Designing a nanobody against mitochondrial ribosomal protein s6-2

The target is the putative mitochondrial ribosomal protein s6-2 of Eimeriorina, possibly a single domain of it: MVFYETFVLFSKRVQRADIRQLLKQQEALITKHHGSMLAVRDLGWRKTAFRVIKPRQGIFWFGRLFYFSFGANPAAITEMSQSLQSTNGVLRHATVRMKKRHNLMTYNHYIHARD

The starting nanobody, numbered sequentially along its chain, is: QVQLVESGGGLVQAGGSLRLSCAASGRTSSLKTMGWFRQAPGKEREFVAAIQLRDGQIYYADSVKGRFTISRDNAKNTVYLQMNSLKPEDTAVYYCAAAGFLILGFDSDILYLYWGQGTQVTVSS

Every structure and outcome here is a computed prediction, and no binding has been measured.

1. The first mutant changes glycine 100 to asparagine and glycine 105 to asparagine, both in the binder's CDR3. Gly100 only grazes target Glu27 and Met37, and Gly105 has no steady contact. The mutant ranks higher and becomes the best design so far. Asn100 hydrogen-bonds to target Glu27, while Asn105 lies against Arg41 and Asp42 and bonds to the latter's backbone. The amides probably supply polar contacts that the glycines lack.

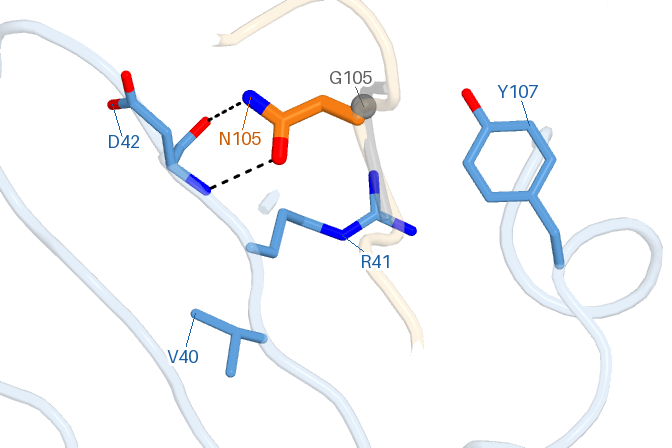
Glycine 105 to asparagine near target Arg41 and Asp42, with the old side chain gray, the new one orange and target residues blue. Each close-up shows one of several predicted models, with close polar atoms joined by dashes; only those that persist from model to model count as bonds in the text.

2. Glutamine 57 to histidine and tyrosine 59 to isoleucine, in CDR2, accompany leucine 113 to glutamine in CDR3. The original residues meet target Asn108, Tyr107 and Lys24, respectively. The ranking is essentially unchanged, and the mutant is set aside. His57 replaces Ile59's predecessor against target Tyr107, and Gln113 bonds to Glu27 as binder Asn100 lets go. These exchanges may cancel.

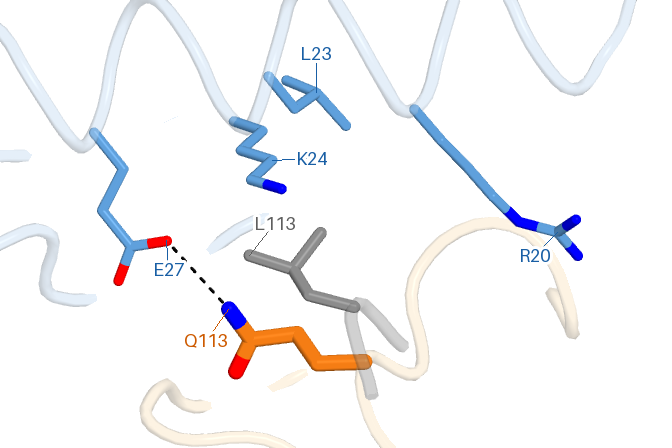
Leucine 113 to glutamine, with target Lys24 and Glu27.

3. The substitutions are phenylalanine 101 to tyrosine and serine 108 to asparagine. Phe101 rests on target Met37 and Val40, and Ser108 hydrogen-bonds to Asp42. The calculation shows no real preference, so neither is kept. Both new residues reproduce the old contacts, as befits a retained ring and another small polar group.

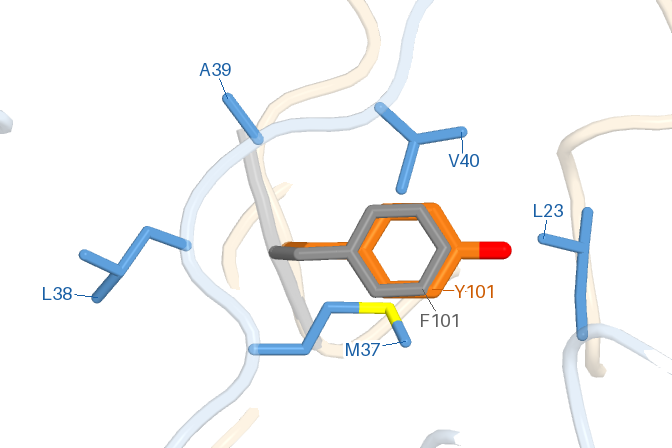
Phenylalanine 101 to tyrosine, beside target Met37 and Val40.

4. This mutant combines asparagine 105 to threonine with serine 108 to asparagine, at positions that both hydrogen-bond to target Asp42. It performs about equally in silico and is not adopted. Thr105 still bonds to the backbone of target Asp42, and Asn108 also keeps its bond, suggesting that compact polar residues are interchangeable here.

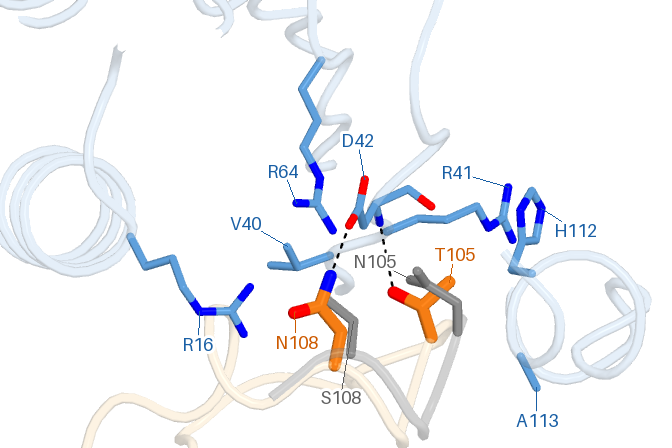
Asparagine 105 to threonine and serine 108 to asparagine, around target Asp42.

5. Leucine 102 to isoleucine, leucine 104 to glutamine and leucine 113 to glycine come together. Leu102 and Leu104 make backbone hydrogen bonds with the target strand at Leu38 and Val40 and cover Ala39, while Leu113 touches Lys24. The mutant is predicted to weaken binding greatly. Ile102 loses the bond to target Leu38, Gln104 stops packing against Val40 and Tyr107, Gly113 makes little contact, and Asn100 leaves Glu27. Lost hydrophobic packing is a likely cause.

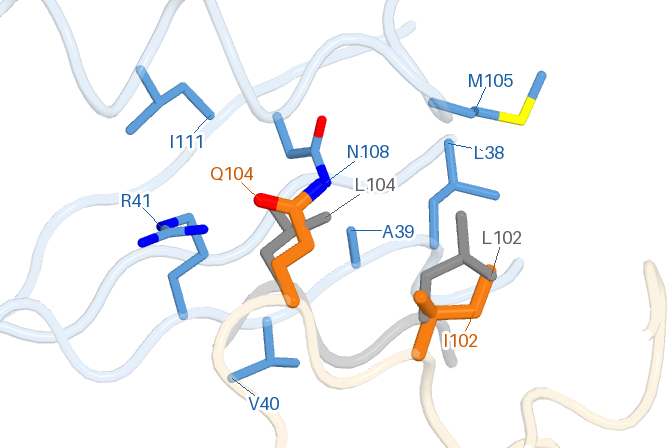
Leucine 104 to glutamine and leucine 102 to isoleucine, along target Leu38 to Arg41.

6. Next come phenylalanine 101 to methionine, serine 108 to tyrosine and aspartate 109 to alanine. Phe101 covers target Met37 and Val40, Ser108 bonds to Asp42, and Asp109 forms a salt bridge with Arg16. The calculation strongly disfavors this mutant. Met101 still occupies the hydrophobic patch, but the hydrogen bond and salt bridge disappear, which may explain the decline.

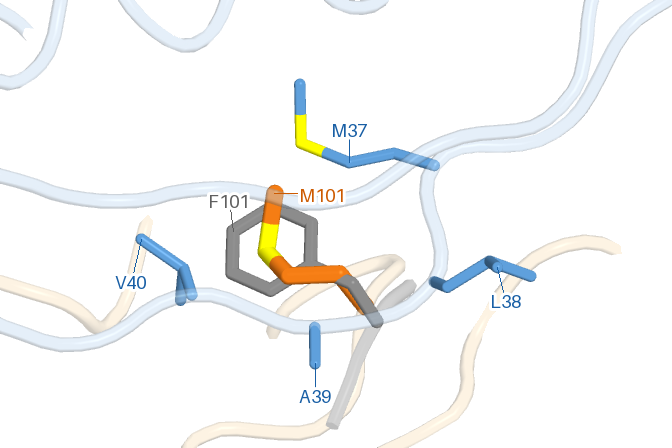
Phenylalanine 101 to methionine, over target Met37, Ala39 and Val40.

7. Arginine 27 to valine, in CDR1, joins phenylalanine 101 to leucine and aspartate 109 to phenylalanine. Arg27 brushes target Thr31, Phe101 lies on Met37 and Val40, and Asp109 pairs with Arg16. This mutant ranks far lower. The model cannot place it reliably, so its contacts are unknown. Like mutant 6, it lacks both the ring at 101 and the acid at 109, and either loss could matter.

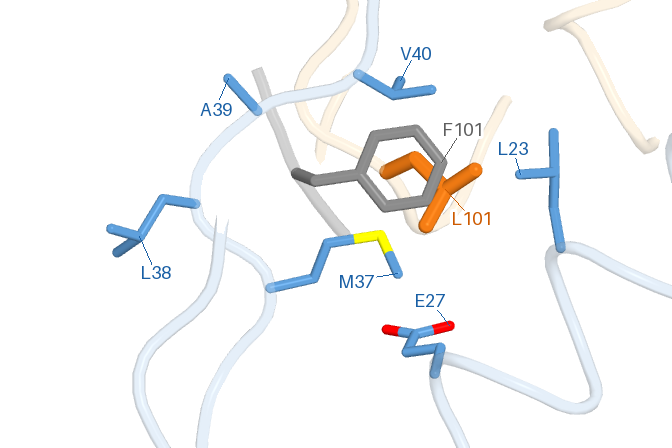
Phenylalanine 101 to leucine, with target Met37 and Val40.

8. The substitutions are leucine 104 to phenylalanine, serine 108 to arginine and leucine 111 to threonine. Both leucines press against target Val40 and Arg41, Leu111 also reaches Phe66, and Ser108 bonds to Asp42. The mutant underperforms badly in silico. No dependable binding arrangement emerges. Reshaping the hydrophobic contact or adding positive charge near target Arg16 might be responsible.

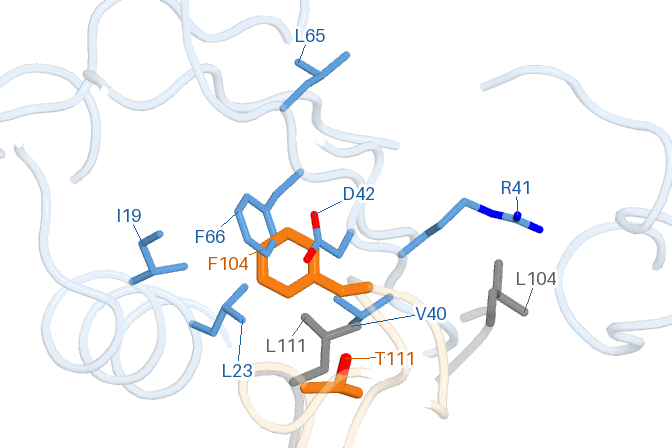
Leucine 104 to phenylalanine and leucine 111 to threonine, overlaid on the earlier pose near target Val40 and Phe66.

9. Leucine 102 to isoleucine is paired with serine 108 to aspartate. Leu102 runs along target Leu38 to Val40 and touches Met105, and Ser108 bonds to Asp42. The mutant ranks about level and is not retained. Ile102 preserves the backbone bonds. Asp108 forms salt bridges with target Arg16 and Arg64 but sits close to Asp42, so repulsion may offset attraction.

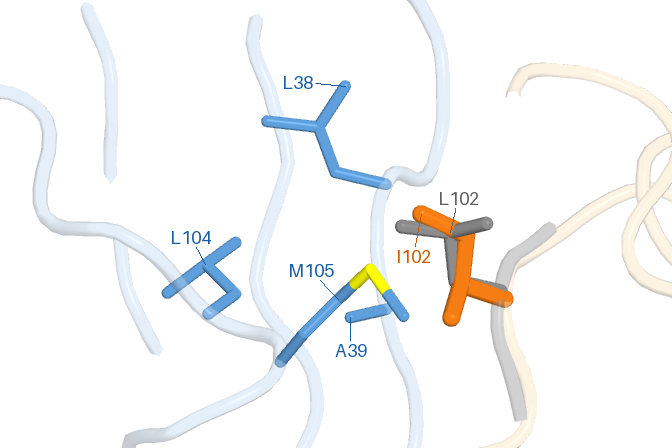
Leucine 102 to isoleucine, with target Leu38, Ala39 and Met105.

10. This mutant carries asparagine 105 to tyrosine and isoleucine 110 to leucine. Asn105 bonds to the backbone of target Asp42, and Ile110 nestles against Arg16, Ile19 and Phe66. Predicted binding weakens sharply. Leu110 keeps those neighbors, but Tyr105 turns to target Arg114, and binder residues 105, 108 and 111 all lose their hold on Asp42. The large ring may disturb this stretch of the loop.

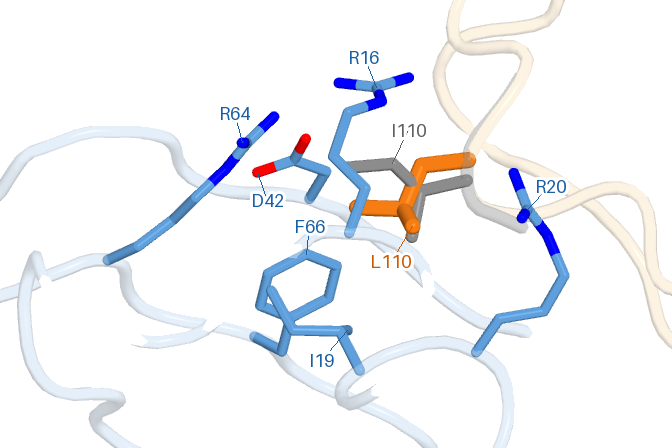
Isoleucine 110 to leucine, among target Arg16, Ile19 and Phe66.

11. Glutamine 57 to asparagine, tyrosine 59 to tryptophan and leucine 113 to glutamate alter residues that touch target Asn108, Tyr107 and Lys24, respectively. The result is heavily disfavored by the calculation. Asn57 meets target Tyr107, Trp59 meets Ile111 and Glu113 forms a salt bridge with Lys24, but the binder shifts and Asn100 loses Glu27. The new ion pair apparently cannot compensate.

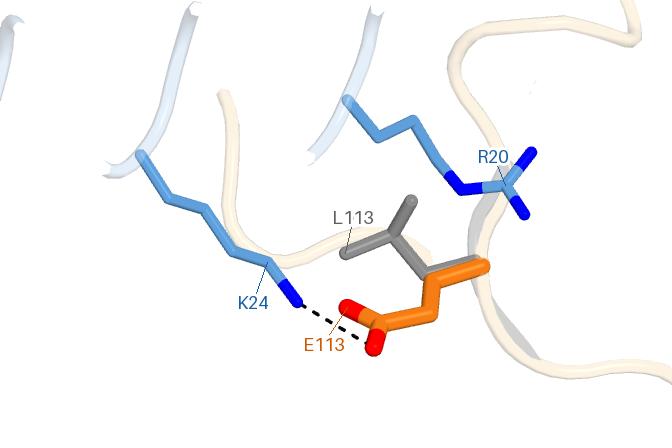
Leucine 113 to glutamate near target Arg20 and Lys24, with the old binder overlaid on the new pose.

12. Serine 30 to arginine, in CDR1, comes with asparagine 100 to glycine. Ser30 has no lasting contact, whereas Asn100 hydrogen-bonds to target Glu27. The mutant ranks lower. Arg30 finds no partner and Gly100 only skims target Glu27, which points to the missing asparagine, though an indirect effect of Arg30 remains possible.

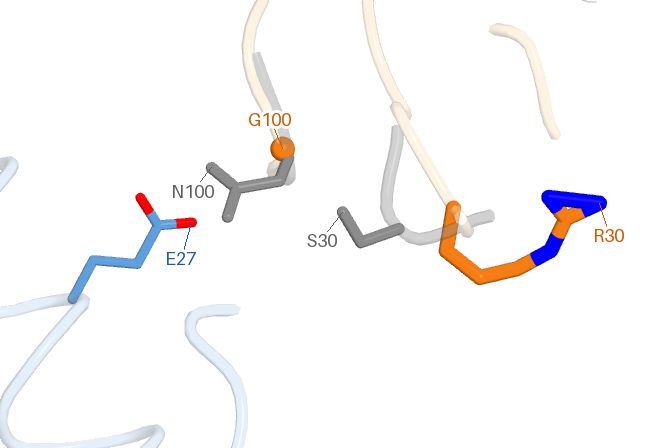
Asparagine 100 to glycine and serine 30 to arginine, with target Glu27.

13. The substitutions are glutamine 57 to threonine, leucine 104 to isoleucine and asparagine 105 to arginine. Gln57 bonds to target Asn108, Leu104 covers Ala39 to Arg41 and Tyr107, and Asn105 bonds to Asp42. The mutant underperforms in silico. Thr57 loses contact, Ile104 keeps its backbone bond but packs only against target Arg41, and Arg105 scarcely reaches Asp42 despite its opposite charge. Poorer fit is the probable reason.

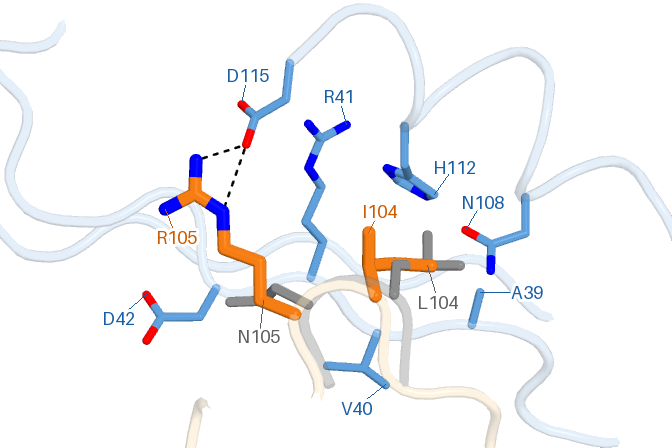
Leucine 104 to isoleucine and asparagine 105 to arginine, along target Ala39 to Asp42.

14. Lysine 32 to arginine, in CDR1, accompanies glutamine 57 to arginine and phenylalanine 101 to tyrosine. Lys32 grazes target Ser36, Gln57 bonds to Asn108, and Phe101 rests on Met37 and Val40. The mutant is predicted to strengthen binding and becomes the best design so far. Arg57 keeps the bond and adds packing against target Tyr107, Tyr101 extends to Leu38, and Arg32 has no steady partner. Broader contact may help, although Tyr101 brings no gain in mutant 3.

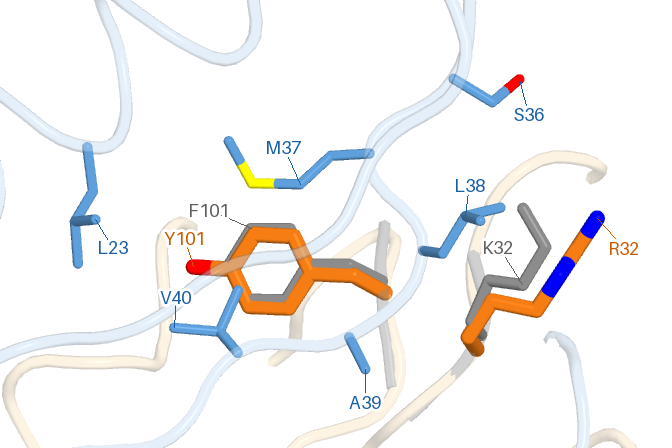
Phenylalanine 101 to tyrosine and lysine 32 to arginine, with target Ser36 to Val40.

15. Glutamine 52 to tyrosine and aspartate 55 to serine, in CDR2, join isoleucine 103 to alanine. Gln52 has no stable contact, while Asp55 and Ile103 only brush target Tyr107 and Val40, respectively. This mutant outperforms the best design so far in silico and replaces it. Ser55 makes a backbone hydrogen bond with target Arg114 and rests against Asp115, while Tyr52 and Ala103 gain nothing direct. Removing a negative charge may let CDR2 approach that terminal aspartate, though no mutant isolates the effect.

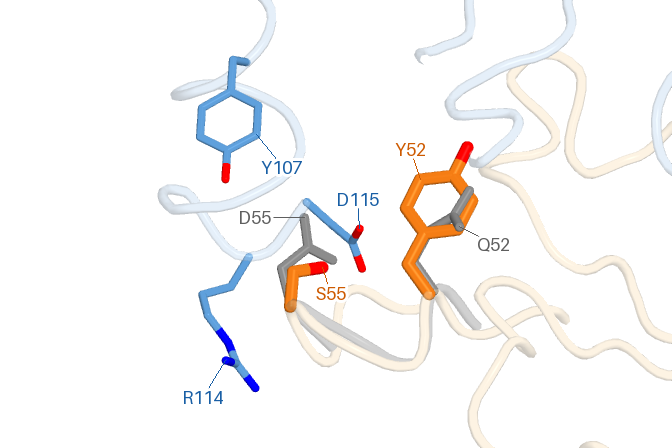
Aspartate 55 to serine and glutamine 52 to tyrosine, with target Arg114 and Asp115.

16. Isoleucine 58 to threonine is combined with leucine 102 to isoleucine. Ile58 has no steady contact, and Leu102 follows the target strand while touching Tyr110. The ranking hardly moves, and neither is kept. Thr58 stays out of contact, and Ile102 loses target Tyr110 but retains the backbone bonds, which seem to matter more.

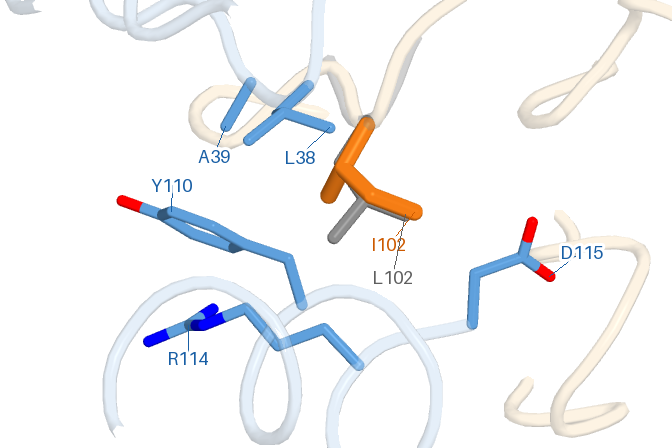
Leucine 102 to isoleucine, beside target Leu38, Ala39 and Tyr110.

17. This mutant has arginine 54 to histidine and leucine 102 to glutamine. Arg54 leans on target Asp115, and Leu102 bonds to the backbone of Leu38 and Val40. Predicted binding is about the same, so the best design so far stands. His54 loses contact, while binder Arg27 and Asp109 gain interactions with target Thr31 and Arg20. Even polar Gln102 preserves the strand pairing, suggesting that this position works mainly through its backbone.

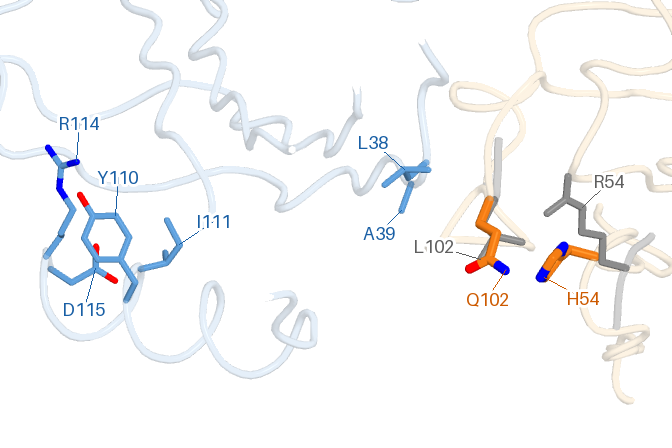
Leucine 102 to glutamine and arginine 54 to histidine, with target Leu38, Ala39 and Asp115.

18. The substitutions are isoleucine 110 to phenylalanine and leucine 111 to glutamine. Both original residues touch target Phe66, with Ile110 also on Arg16 and Ile19, and Leu111 on Val40. The mutant ranks much lower. Phe110 trades target Ile19 for Asp42, Gln111 leaves Phe66, and Asp109 loses its backbone bond to Arg20. This hydrophobic patch probably suits aliphatic side chains better than a ring and an amide.

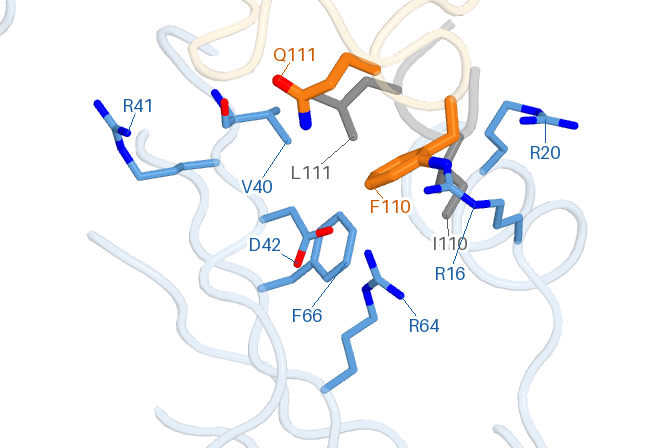
Isoleucine 110 to phenylalanine and leucine 111 to glutamine, near target Val40, Asp42 and Phe66.

19. Serine 29 to phenylalanine, isoleucine 58 to threonine and phenylalanine 106 to proline alter positions without steady target contact. The calculation is indifferent, and the mutant is not adopted. The new residues also make no lasting contact, which likely explains the tolerance.

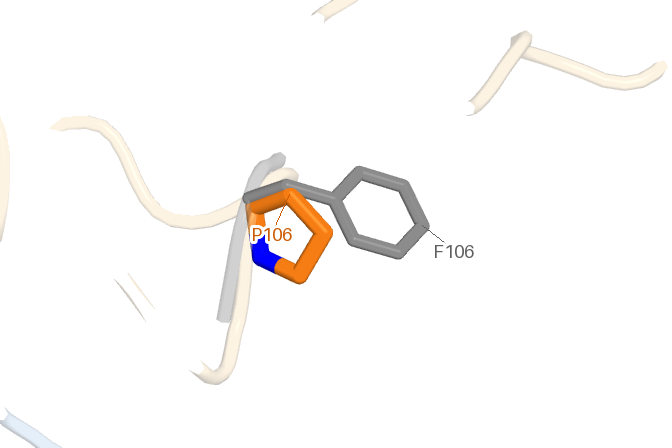
Phenylalanine 106 to proline, with no target residue near enough to show.

The best design overall is mutant 15, which carries forward the substitutions of mutants 1 and 14. It ranks far higher than the starting nanobody and has a confidently predicted interface. Its sequence is: QVQLVESGGGLVQAGGSLRLSCAASGRTSSLRTMGWFRQAPGKEREFVAAIYLRSGRIYYADSVKGRFTISRDNAKNTVYLQMNSLKPEDTAVYYCAAANYLALNFDSDILYLYWGQGTQVTVSS

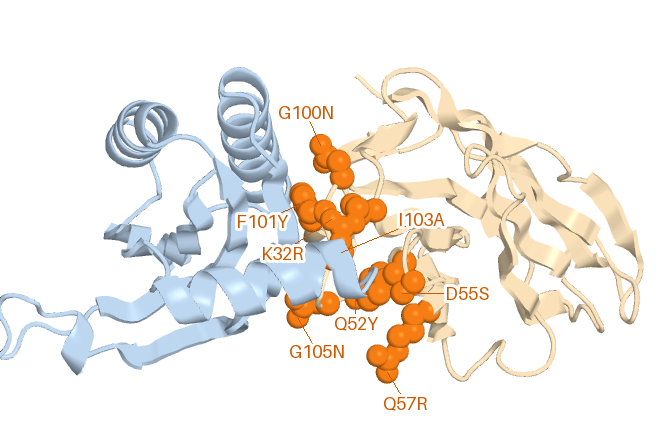
The final complex, with the target pale blue, the binder pale orange and the side chains that differ from the start as orange spheres.

The predictions favor a CDR3 whose backbone pairs with target Leu38 and Val40 through positions 102 and 104. Position 102 accepts several side chains, whereas leucine is preferred at 104. They also favor an aromatic ring at 101 over target Met37 and Val40, and aliphatic Ile110 and Leu111 against the patch formed by target Ile19, Val40 and Phe66.

Around this core, the preferred binder residues are asparagine at 100 beside target Glu27, compact polar residues at 105 and 108 near Asp42, and aspartate at 109 opposite Arg16. In CDR2, the favored design has Arg57 and a small, neutral Ser55 that reaches target Arg114 and Asp115.

The calculation disfavors mutants with bulky residues at 105 or 108, polar residues at 104 or 111, or no acid at 109, and an added salt bridge does not by itself raise the ranking. Because every mutant changes several residues at once, each of these preferences is an inference.